The target is the ribosomal protein L51/S25/CI-B8 domain protein from Oligohymenophorea.

Target sequence: MSSWQKLIGTNLRELRFVFCQNSQRSLGLRNYIAKNYWNLKNQNPNFPLIVRECEEADPYIIARYQYGVEKKAFAANNNEAEIENIIKTLVEQSNKVNNQMQK

Starting minibinder sequence: DEDIEFSENNPVDIYLIPHKGKTYIVLRVEYEDEDTGEIEYYALVLEVDPNEPIDFAKLIKLARKKAIKVGDSDTREDLIKLIDEQ

The two are predicted to dock like this:
């Protein structure tokens, strides 16, 4: 059980996962989501964890922070462990992102 | 209109909403009118078992067959309203 996962709803305002159900480029992201969506949502029950399926989509992850700031991370051809690290980084960088906006 | 049939060209957004001790999935299908560029939304609401894995491919296919027209808003309040209308 990873401590960063329960910080998702505290650190972020929204996570959106965009992928294609058919492409090899999206395989790691969609497999990660299929296996972990419940765990992430159960730790953050009121947090918007949004999945968007779109044909031919290049896979990516969008994190929304305070003040409407969004960061986009491309996810193509990443395995499940790499996907987890991308998400963890988006969650853990919130103080840096939010501090840049408060100046 | 009446029997719009959606395909893989129609993006689907998936929301998981815990509400009143149950868990729901709302699948929203996006339709762009080719002539006007206006975007319409359709949705299917399903109660799901939180102890079962989610088969996204199956649910997306089902939404493309059964979604009905809904409003533009995907706020938590409006998604809960859709659930309560079941």
């Amino acid at each position: 059980m990873s401590s960063w996962q329960k910080l998702i709803g505290t650190n972020l305002r929204e996570l959106r996962f965009v992928f294609c159900q058919n492409s090899q480029r999206s395989l790691g992201l969609r497999n990660y989501i299929a296996k972990n969506y419940w765990n992430l949502k159960n730790q953050n029950p009121n947090f918007p964890l949004i999945v968007r399926e779109c044909e031919e989509a290049d896979p990516y992850i969008i994190a929304r922070y305070q003040y409407g700031v969004e960061k986009k991370a491309f996810a193509a051809n990443n395995n499940e462990a790499e996907i987890e690290n991308i998400i963890k980084t988006l969650v853990e960088q919130s103080n840096k992102v939010n501090n840049q906006m408060q100046k | 209109d009446e029997d719009i049939e959606f395909s893989e060209n129609n993006p689907v957004d998936i929301y998981l909403i815990p509400h009143k001790g149950k868990t729901y999935i709302v699948l929203r299908v996006e339709y762009e009118d080719e002539d006007t560029g206006e975007i319409e939304y359709y949705a299917l609401v399903l109660e799901v078992d939180p102890n079962e894995p989610i088969d996204f491919a199956k649910l997306i296919k089902l939404a493309r067959k059964k979604a009905i027209k809904v409003g533009d808003s995907d706020t938590r309040e409006d998604l809960i309203k859709l659930i309560d209308e079941q």

Nothing here is measured in a laboratory: every structure and every effect is a computed prediction.

Trial 1 applies P11->Q/F56->Q to the starting binder, and predicted binding is far weaker. In the parent sequence, meaning the best design so far, binder P11 rests on target R52 and C54, while F56, in the binder's first helix, lies against target I33, A34, Y37 and V51. The variant cannot be placed reliably on the target. A polar amide probably suits that hydrophobic patch poorly, although the two substitutions are not separated here.

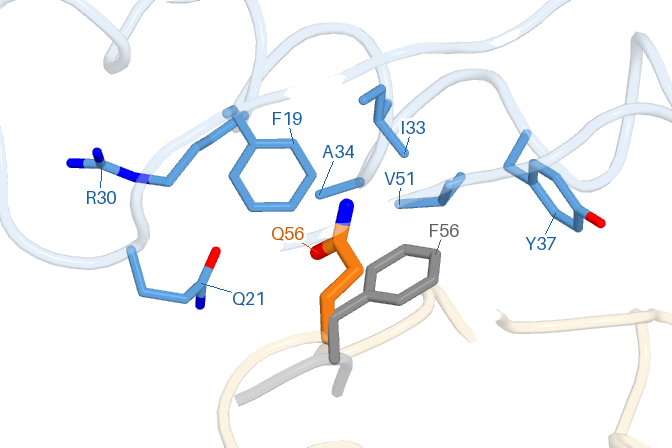
Binder F56->Q among target I33, A34, Y37 and V51, with the old side chain gray, the new one orange and target residues blue. In every panel, a dashed line is a polar contact in that particular model; the discussion ignores those that don't recur across predictions.

In trial 2, P11->M comes out behind in the prediction. Methionine still reaches target R52 and C54 from this loop, but nearby binder D13 loses its packing against target R52. Proline may help by restraining the backbone just before the binder's first strand, which a flexible methionine cannot do.

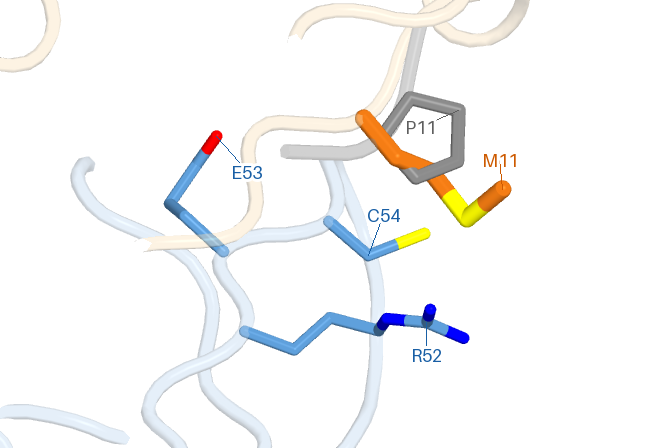
Binder P11->M beside target R52, E53 and C54.

Trial 3 introduces Y15->V/L16->Y, and the modelled interaction gets weaker. Both positions lie in the first strand. The short valine gives up the contact that Y15 makes with target I50. Tyrosine at position 16 still meets target Y37, W38 and K41, but the backbone hydrogen bond to K41 disappears, as does the packing of binder D13 against target R52. Either substitution could contribute.

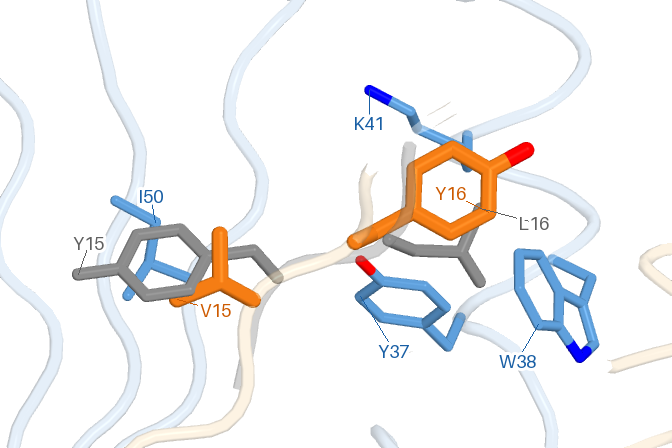
Binder Y15->V/L16->Y with target Y37, W38, K41 and I50.

Trial 4 takes L16->Y alone, which is predicted to be deleterious. Again the ring touches the same three target residues as leucine while the hydrogen bond to target K41 is lost, so this loss needs no change at position 15. The bulkier side chain may keep the strand from settling closely against the target.

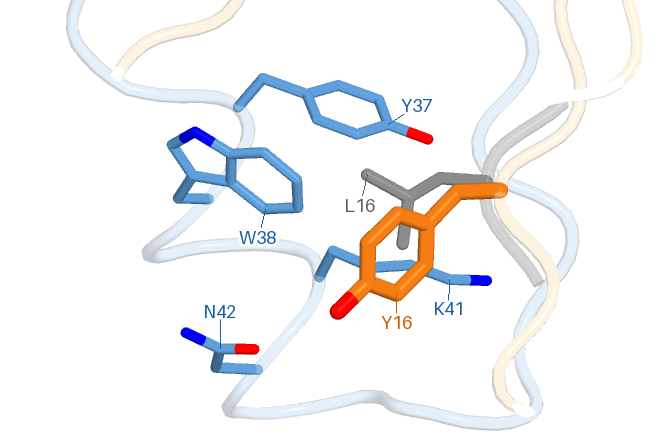
Binder L16->Y near target Y37, W38, K41 and N42.

With D13->S/R76->M in trial 5, predicted binding is weaker. Binder D13, in the first strand, forms salt bridges with target R16 and R52, whereas serine offers only a hydrogen bond to R52. In the second helix, methionine cannot replace the hydrogen bond from binder R76 to target N46. Removing a negative charge between two arginines is a plausible cost, but its share is unknown.

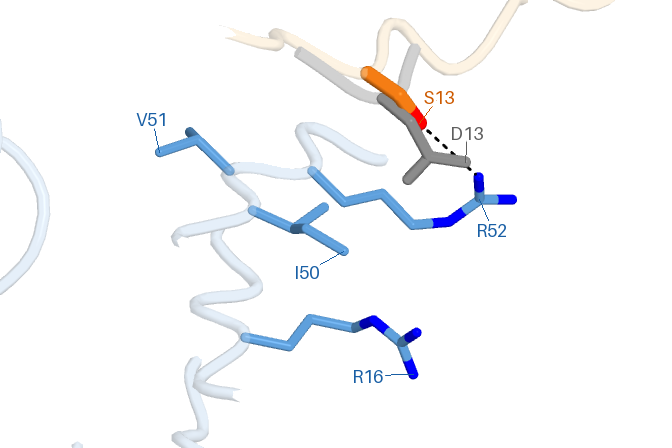
Binder D13->S with target R16, I50, V51 and R52.

Trial 6, D74->E, is predicted to be neutral. This loop aspartate only grazes target R16, and glutamate finds no lasting partner. Elsewhere, binder E8 gains a backbone hydrogen bond with target E55, without net benefit, and the parent sequence is retained.

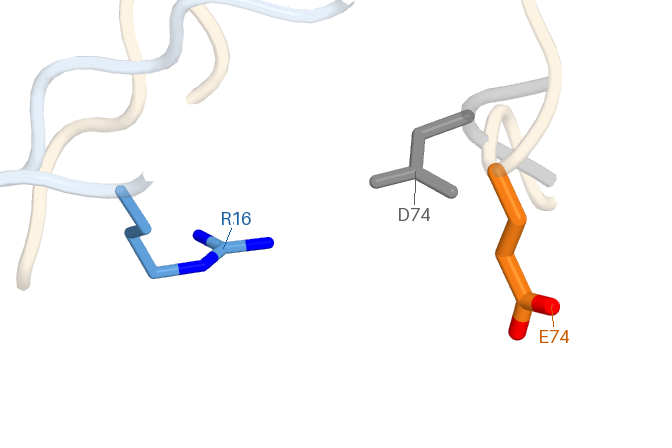
Binder D74->E and target R16.

In trial 7, D13->E/T23->N leaves predicted binding about the same and is not carried forward. Glutamate preserves the salt bridges to target R16 and R52, and asparagine in the second strand touches target W38 as threonine does. Nearby packing shifts, with binder F56 trading target Y37 for F19. Charge seems to matter more than exact length at position 13.

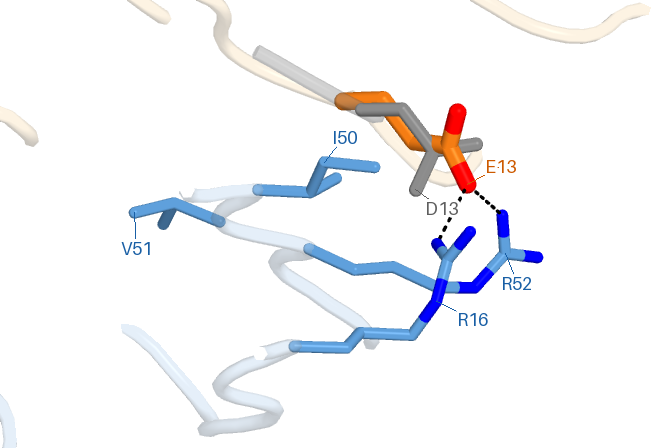
Binder D13->E facing target R16, I50, V51 and R52.

Trial 8 combines P11->N/P50->V and comes out far behind in the prediction. Two loop prolines are removed: binder P11, against target R52 and C54, and binder P50, against target W38. No dependable arrangement of the complex emerges. Looser loops could be responsible, but neither substitution can be singled out.

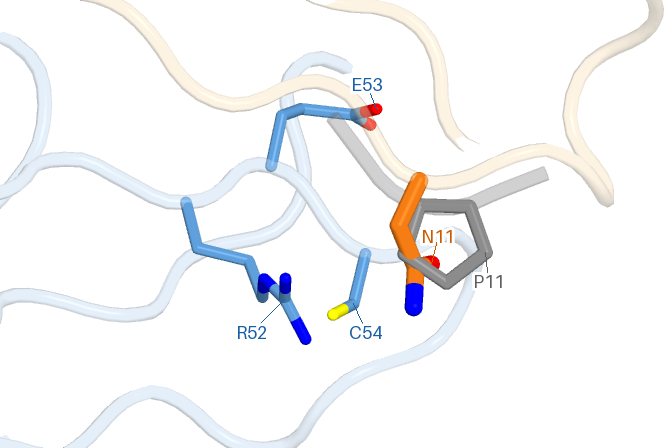
Binder P11->N beside target R52, E53 and C54.

Under R64->A/D74->S in trial 9, the modelled interaction gets much weaker. Alanine cannot form the salt bridge that joins R64, in the binder's first helix, to target E53, and serine removes a charge near target R16. The variant's contacts are too uncertain to read. Since D74 is marginal in the parent sequence, the lost arginine is the likelier cause.

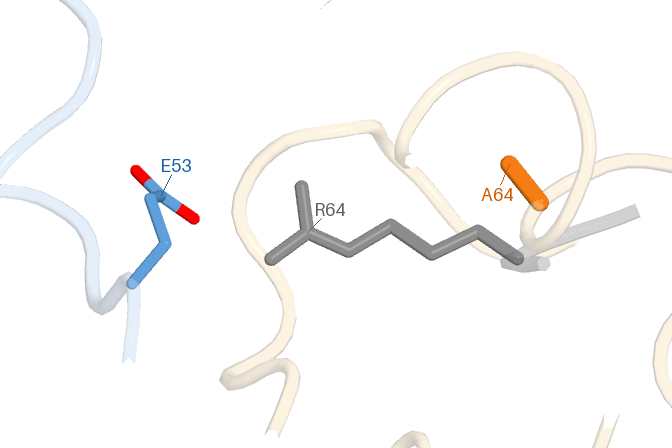
Binder R64->A and target E53.

Trial 10, F56->P, is predicted to be strongly deleterious, and no reliable complex results. Proline lacks the broad ring that covers target I33, A34, Y37 and V51, and it may also disturb the binder's helix. Together with trial 1, this suggests that the patch needs a large hydrophobic partner.

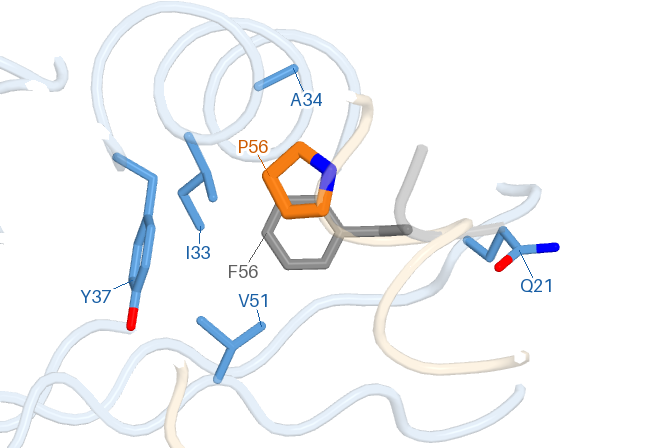
Binder F56->P among target I33, A34, Y37 and V51.

Trial 11 makes V12->Y/I60->K, and predicted binding is much weaker. Binder V12 pairs its backbone with target E53, while I60, in the first helix, contacts target Q21 and E53. Tyrosine may crowd the paired strands, and lysine may bring charge into a sheltered site. With the variant's position unresolved, both explanations remain conjecture.

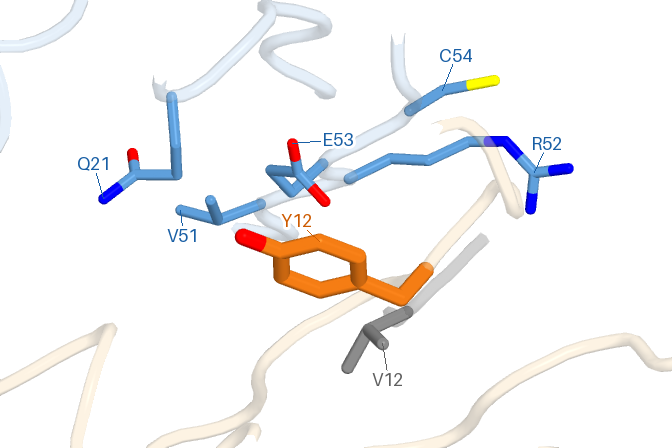
Binder V12->Y, overlaid on the pose of the parent sequence, with target Q21, V51, R52, E53 and C54.

In trial 12, P50->T comes out level in the prediction and is not kept. Threonine maintains the loop's contact with target W38. Target Y37 gains a backbone hydrogen bond from binder L16 but loses contact with binder F56. Proline thus appears dispensable at position 50, although this does not establish how valine behaves in trial 8.

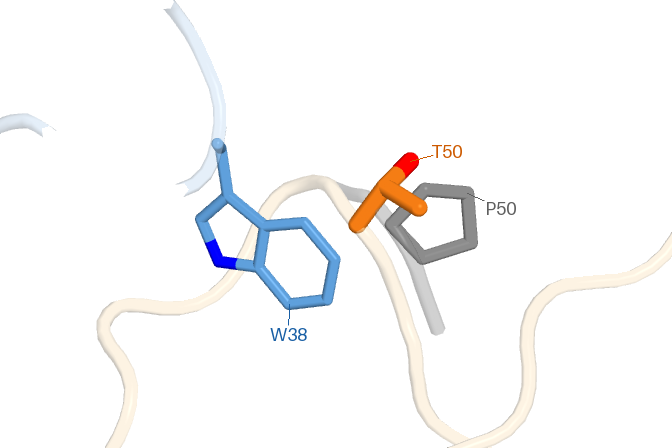
Binder P50->T beside target W38.

Trial 13 introduces V12->L, and the modelled interaction gets weaker. The backbone hydrogen bond with target E53 survives, and binder D13 even gains contact with target I50, so the contacts do not explain the result. One possibility is that beta-branched valine supports the strand conformation better than leucine.

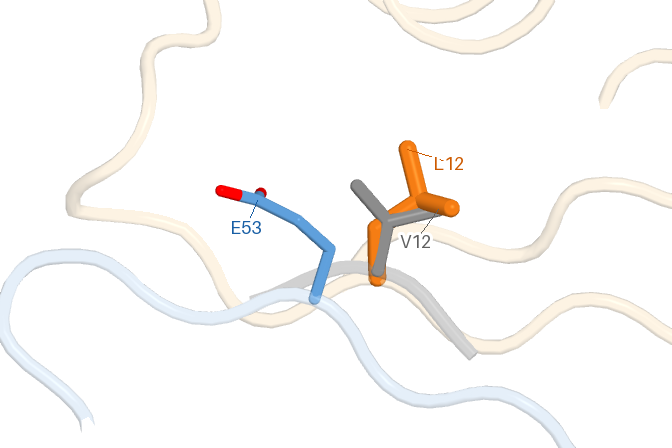
Binder V12->L and target E53.

Trial 14, R64->A/R76->I, falls far behind in the prediction. The substitutions remove the side chains that form a salt bridge with target E53 and a hydrogen bond with target N46, and the binder finds no well-defined placement. Both variants containing R64->A fare very poorly, which implicates that salt bridge, though the substitution is not tested alone.

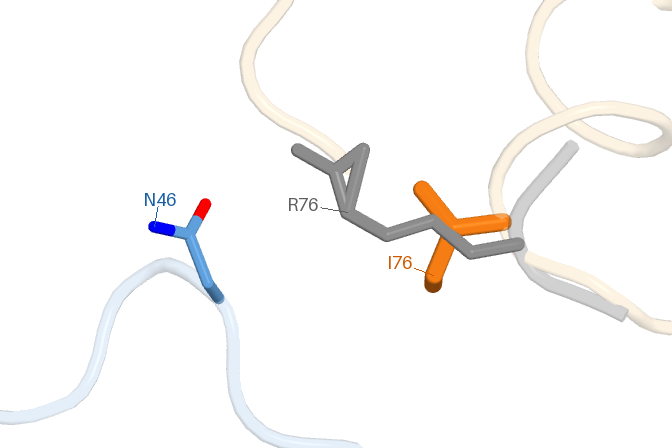
Binder R76->I and target N46.

With V48->A in trial 15, predicted binding is far stronger, and the variant becomes the parent sequence. Valine in this binder loop makes no consistent target contact, yet the smaller alanine lies against target W38. Binder P18 also gains contact with target K41. Trimming the side chain probably lets the loop settle around the tryptophan, showing how less bulk can give a closer fit.

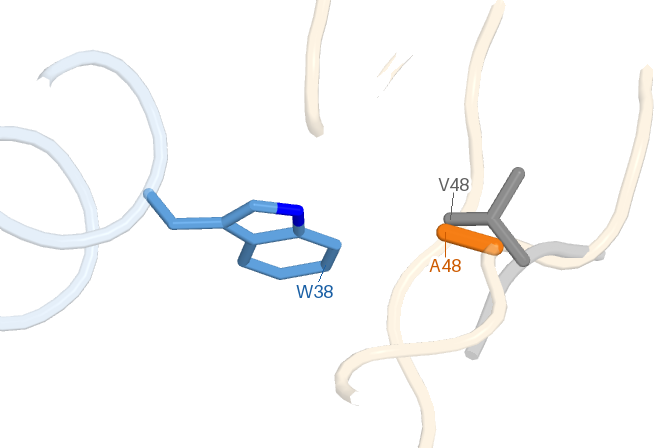
Binder V48->A beside target W38.

Trial 16 adds I60->F, which is predicted to be beneficial and is carried forward. Phenylalanine keeps isoleucine's contacts with target Q21 and E53 and extends to target F19 and V51. Around it, binder A57 meets target Q21, binder D13 meets target I50, and binder E8 pairs its backbone with target E55. Binder I14 and P50 lose their packing against target V51 and W38, respectively. The larger ring appears to fill space over the target's sheet well enough to outweigh these losses.

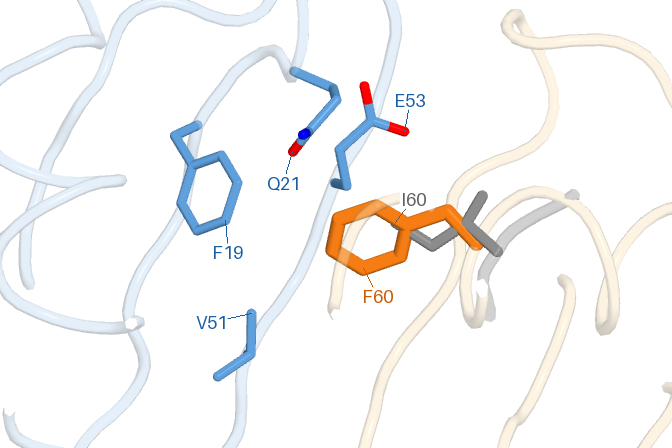
Binder I60->F among target F19, Q21, V51 and E53.

Trial 17 tests D13->E alone, and the modelled interaction is essentially unchanged. Both salt bridges, to target R16 and R52, persist, while the contact with target I50 drops out. As in trial 7, either acidic side chain seems adequate. The parent sequence keeps aspartate.

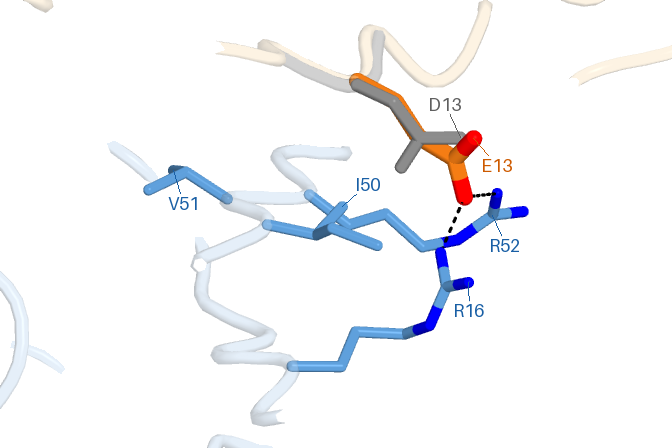
Binder D13->E with target R16, I50, V51 and R52.

In trial 18, E52->K/I54->P comes out ahead in the prediction, and both substitutions enter the parent sequence. Binder E52 makes a backbone hydrogen bond to target W38, which lysine merely brushes. Proline retains isoleucine's contacts with target Y37 and W38, and neighbouring binder P53 now rests on W38 too. Binder P18 moves from target P45 to N46, while binder T23 loses target W38 and binder D13 loses target I50. Consecutive prolines may stiffen the loop in a shape that fits the tryptophan, but the gain belongs to the pair of substitutions.

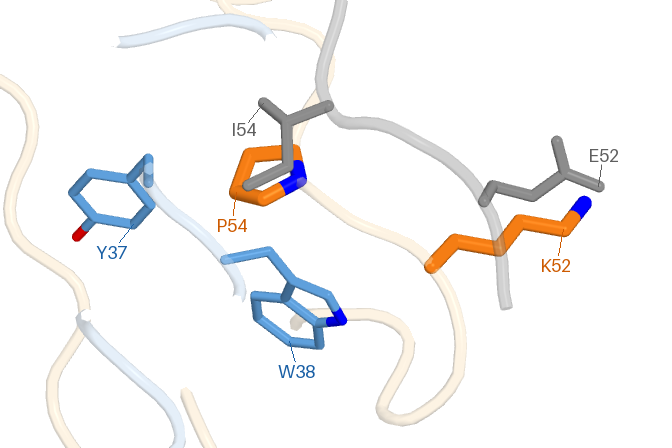
Binder E52->K/I54->P near target Y37 and W38.

Trial 19, E8->V, is predicted to be neutral and is not adopted. Valine removes a negative charge close to target E55 and lies against that residue, keeping the loop's backbone hydrogen bond to it. It also forfeits glutamate's hydrogen bond to target N22. Relief of repulsion and loss of a polar contact may roughly cancel.

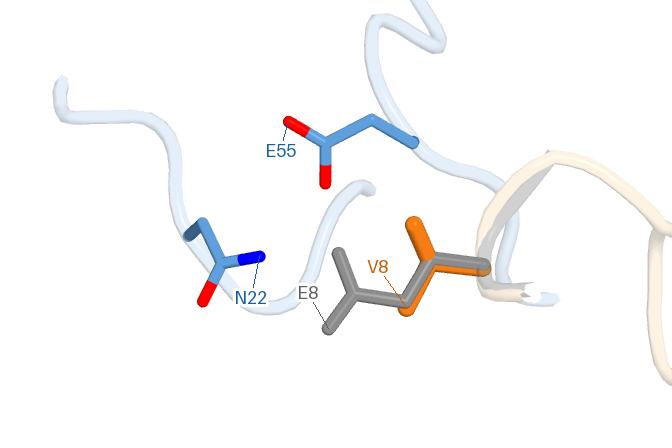
Binder E8->V with target N22 and E55.

The best design overall is that of trial 18, which carries V48->A/E52->K/I54->P/I60->F and comes out far ahead of the start in the prediction.

Final sequence: DEDIEFSENNPVDIYLIPHKGKTYIVLRVEYEDEDTGEIEYYALVLEADPNKPPDFAKLFKLARKKAIKVGDSDTREDLIKLIDEQ

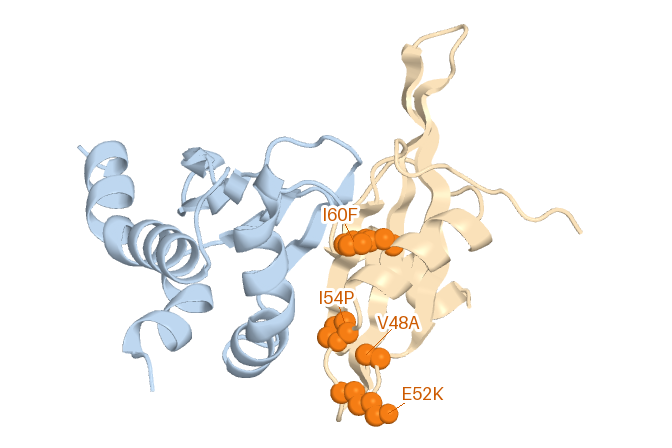
The whole final complex, with the target pale blue, the binder pale orange and the side chains that differ from the start as orange spheres.

Against this target, the predictions favor a binder strand that pairs with the target's own, through backbone hydrogen bonds from binder V12 and I14 to target E53 and V51. Along this stretch they prefer proline at 11, valine at 12 and leucine at 16. Complementary charges flank the pairing: aspartate or glutamate at binder position 13 for target R16 and R52, supported in the final model by binder D74 and E30, and arginine at 64 for target E53.

They also favor large aromatic side chains on the first helix, with binder F56 covering target I33, Y37 and V51, and binder F60 reaching target F19 and V51. Near target W38, they prefer a small residue at binder position 48 and a loop carrying K52 and P54 together. Positions 8, 50 and 74 tolerate the single substitutions tried. The changes to avoid, by these predictions, are replacing the ring at 56, giving up the proline at 11, adding bulk at 12 or 16, and probably removing the charges at 13 and 64.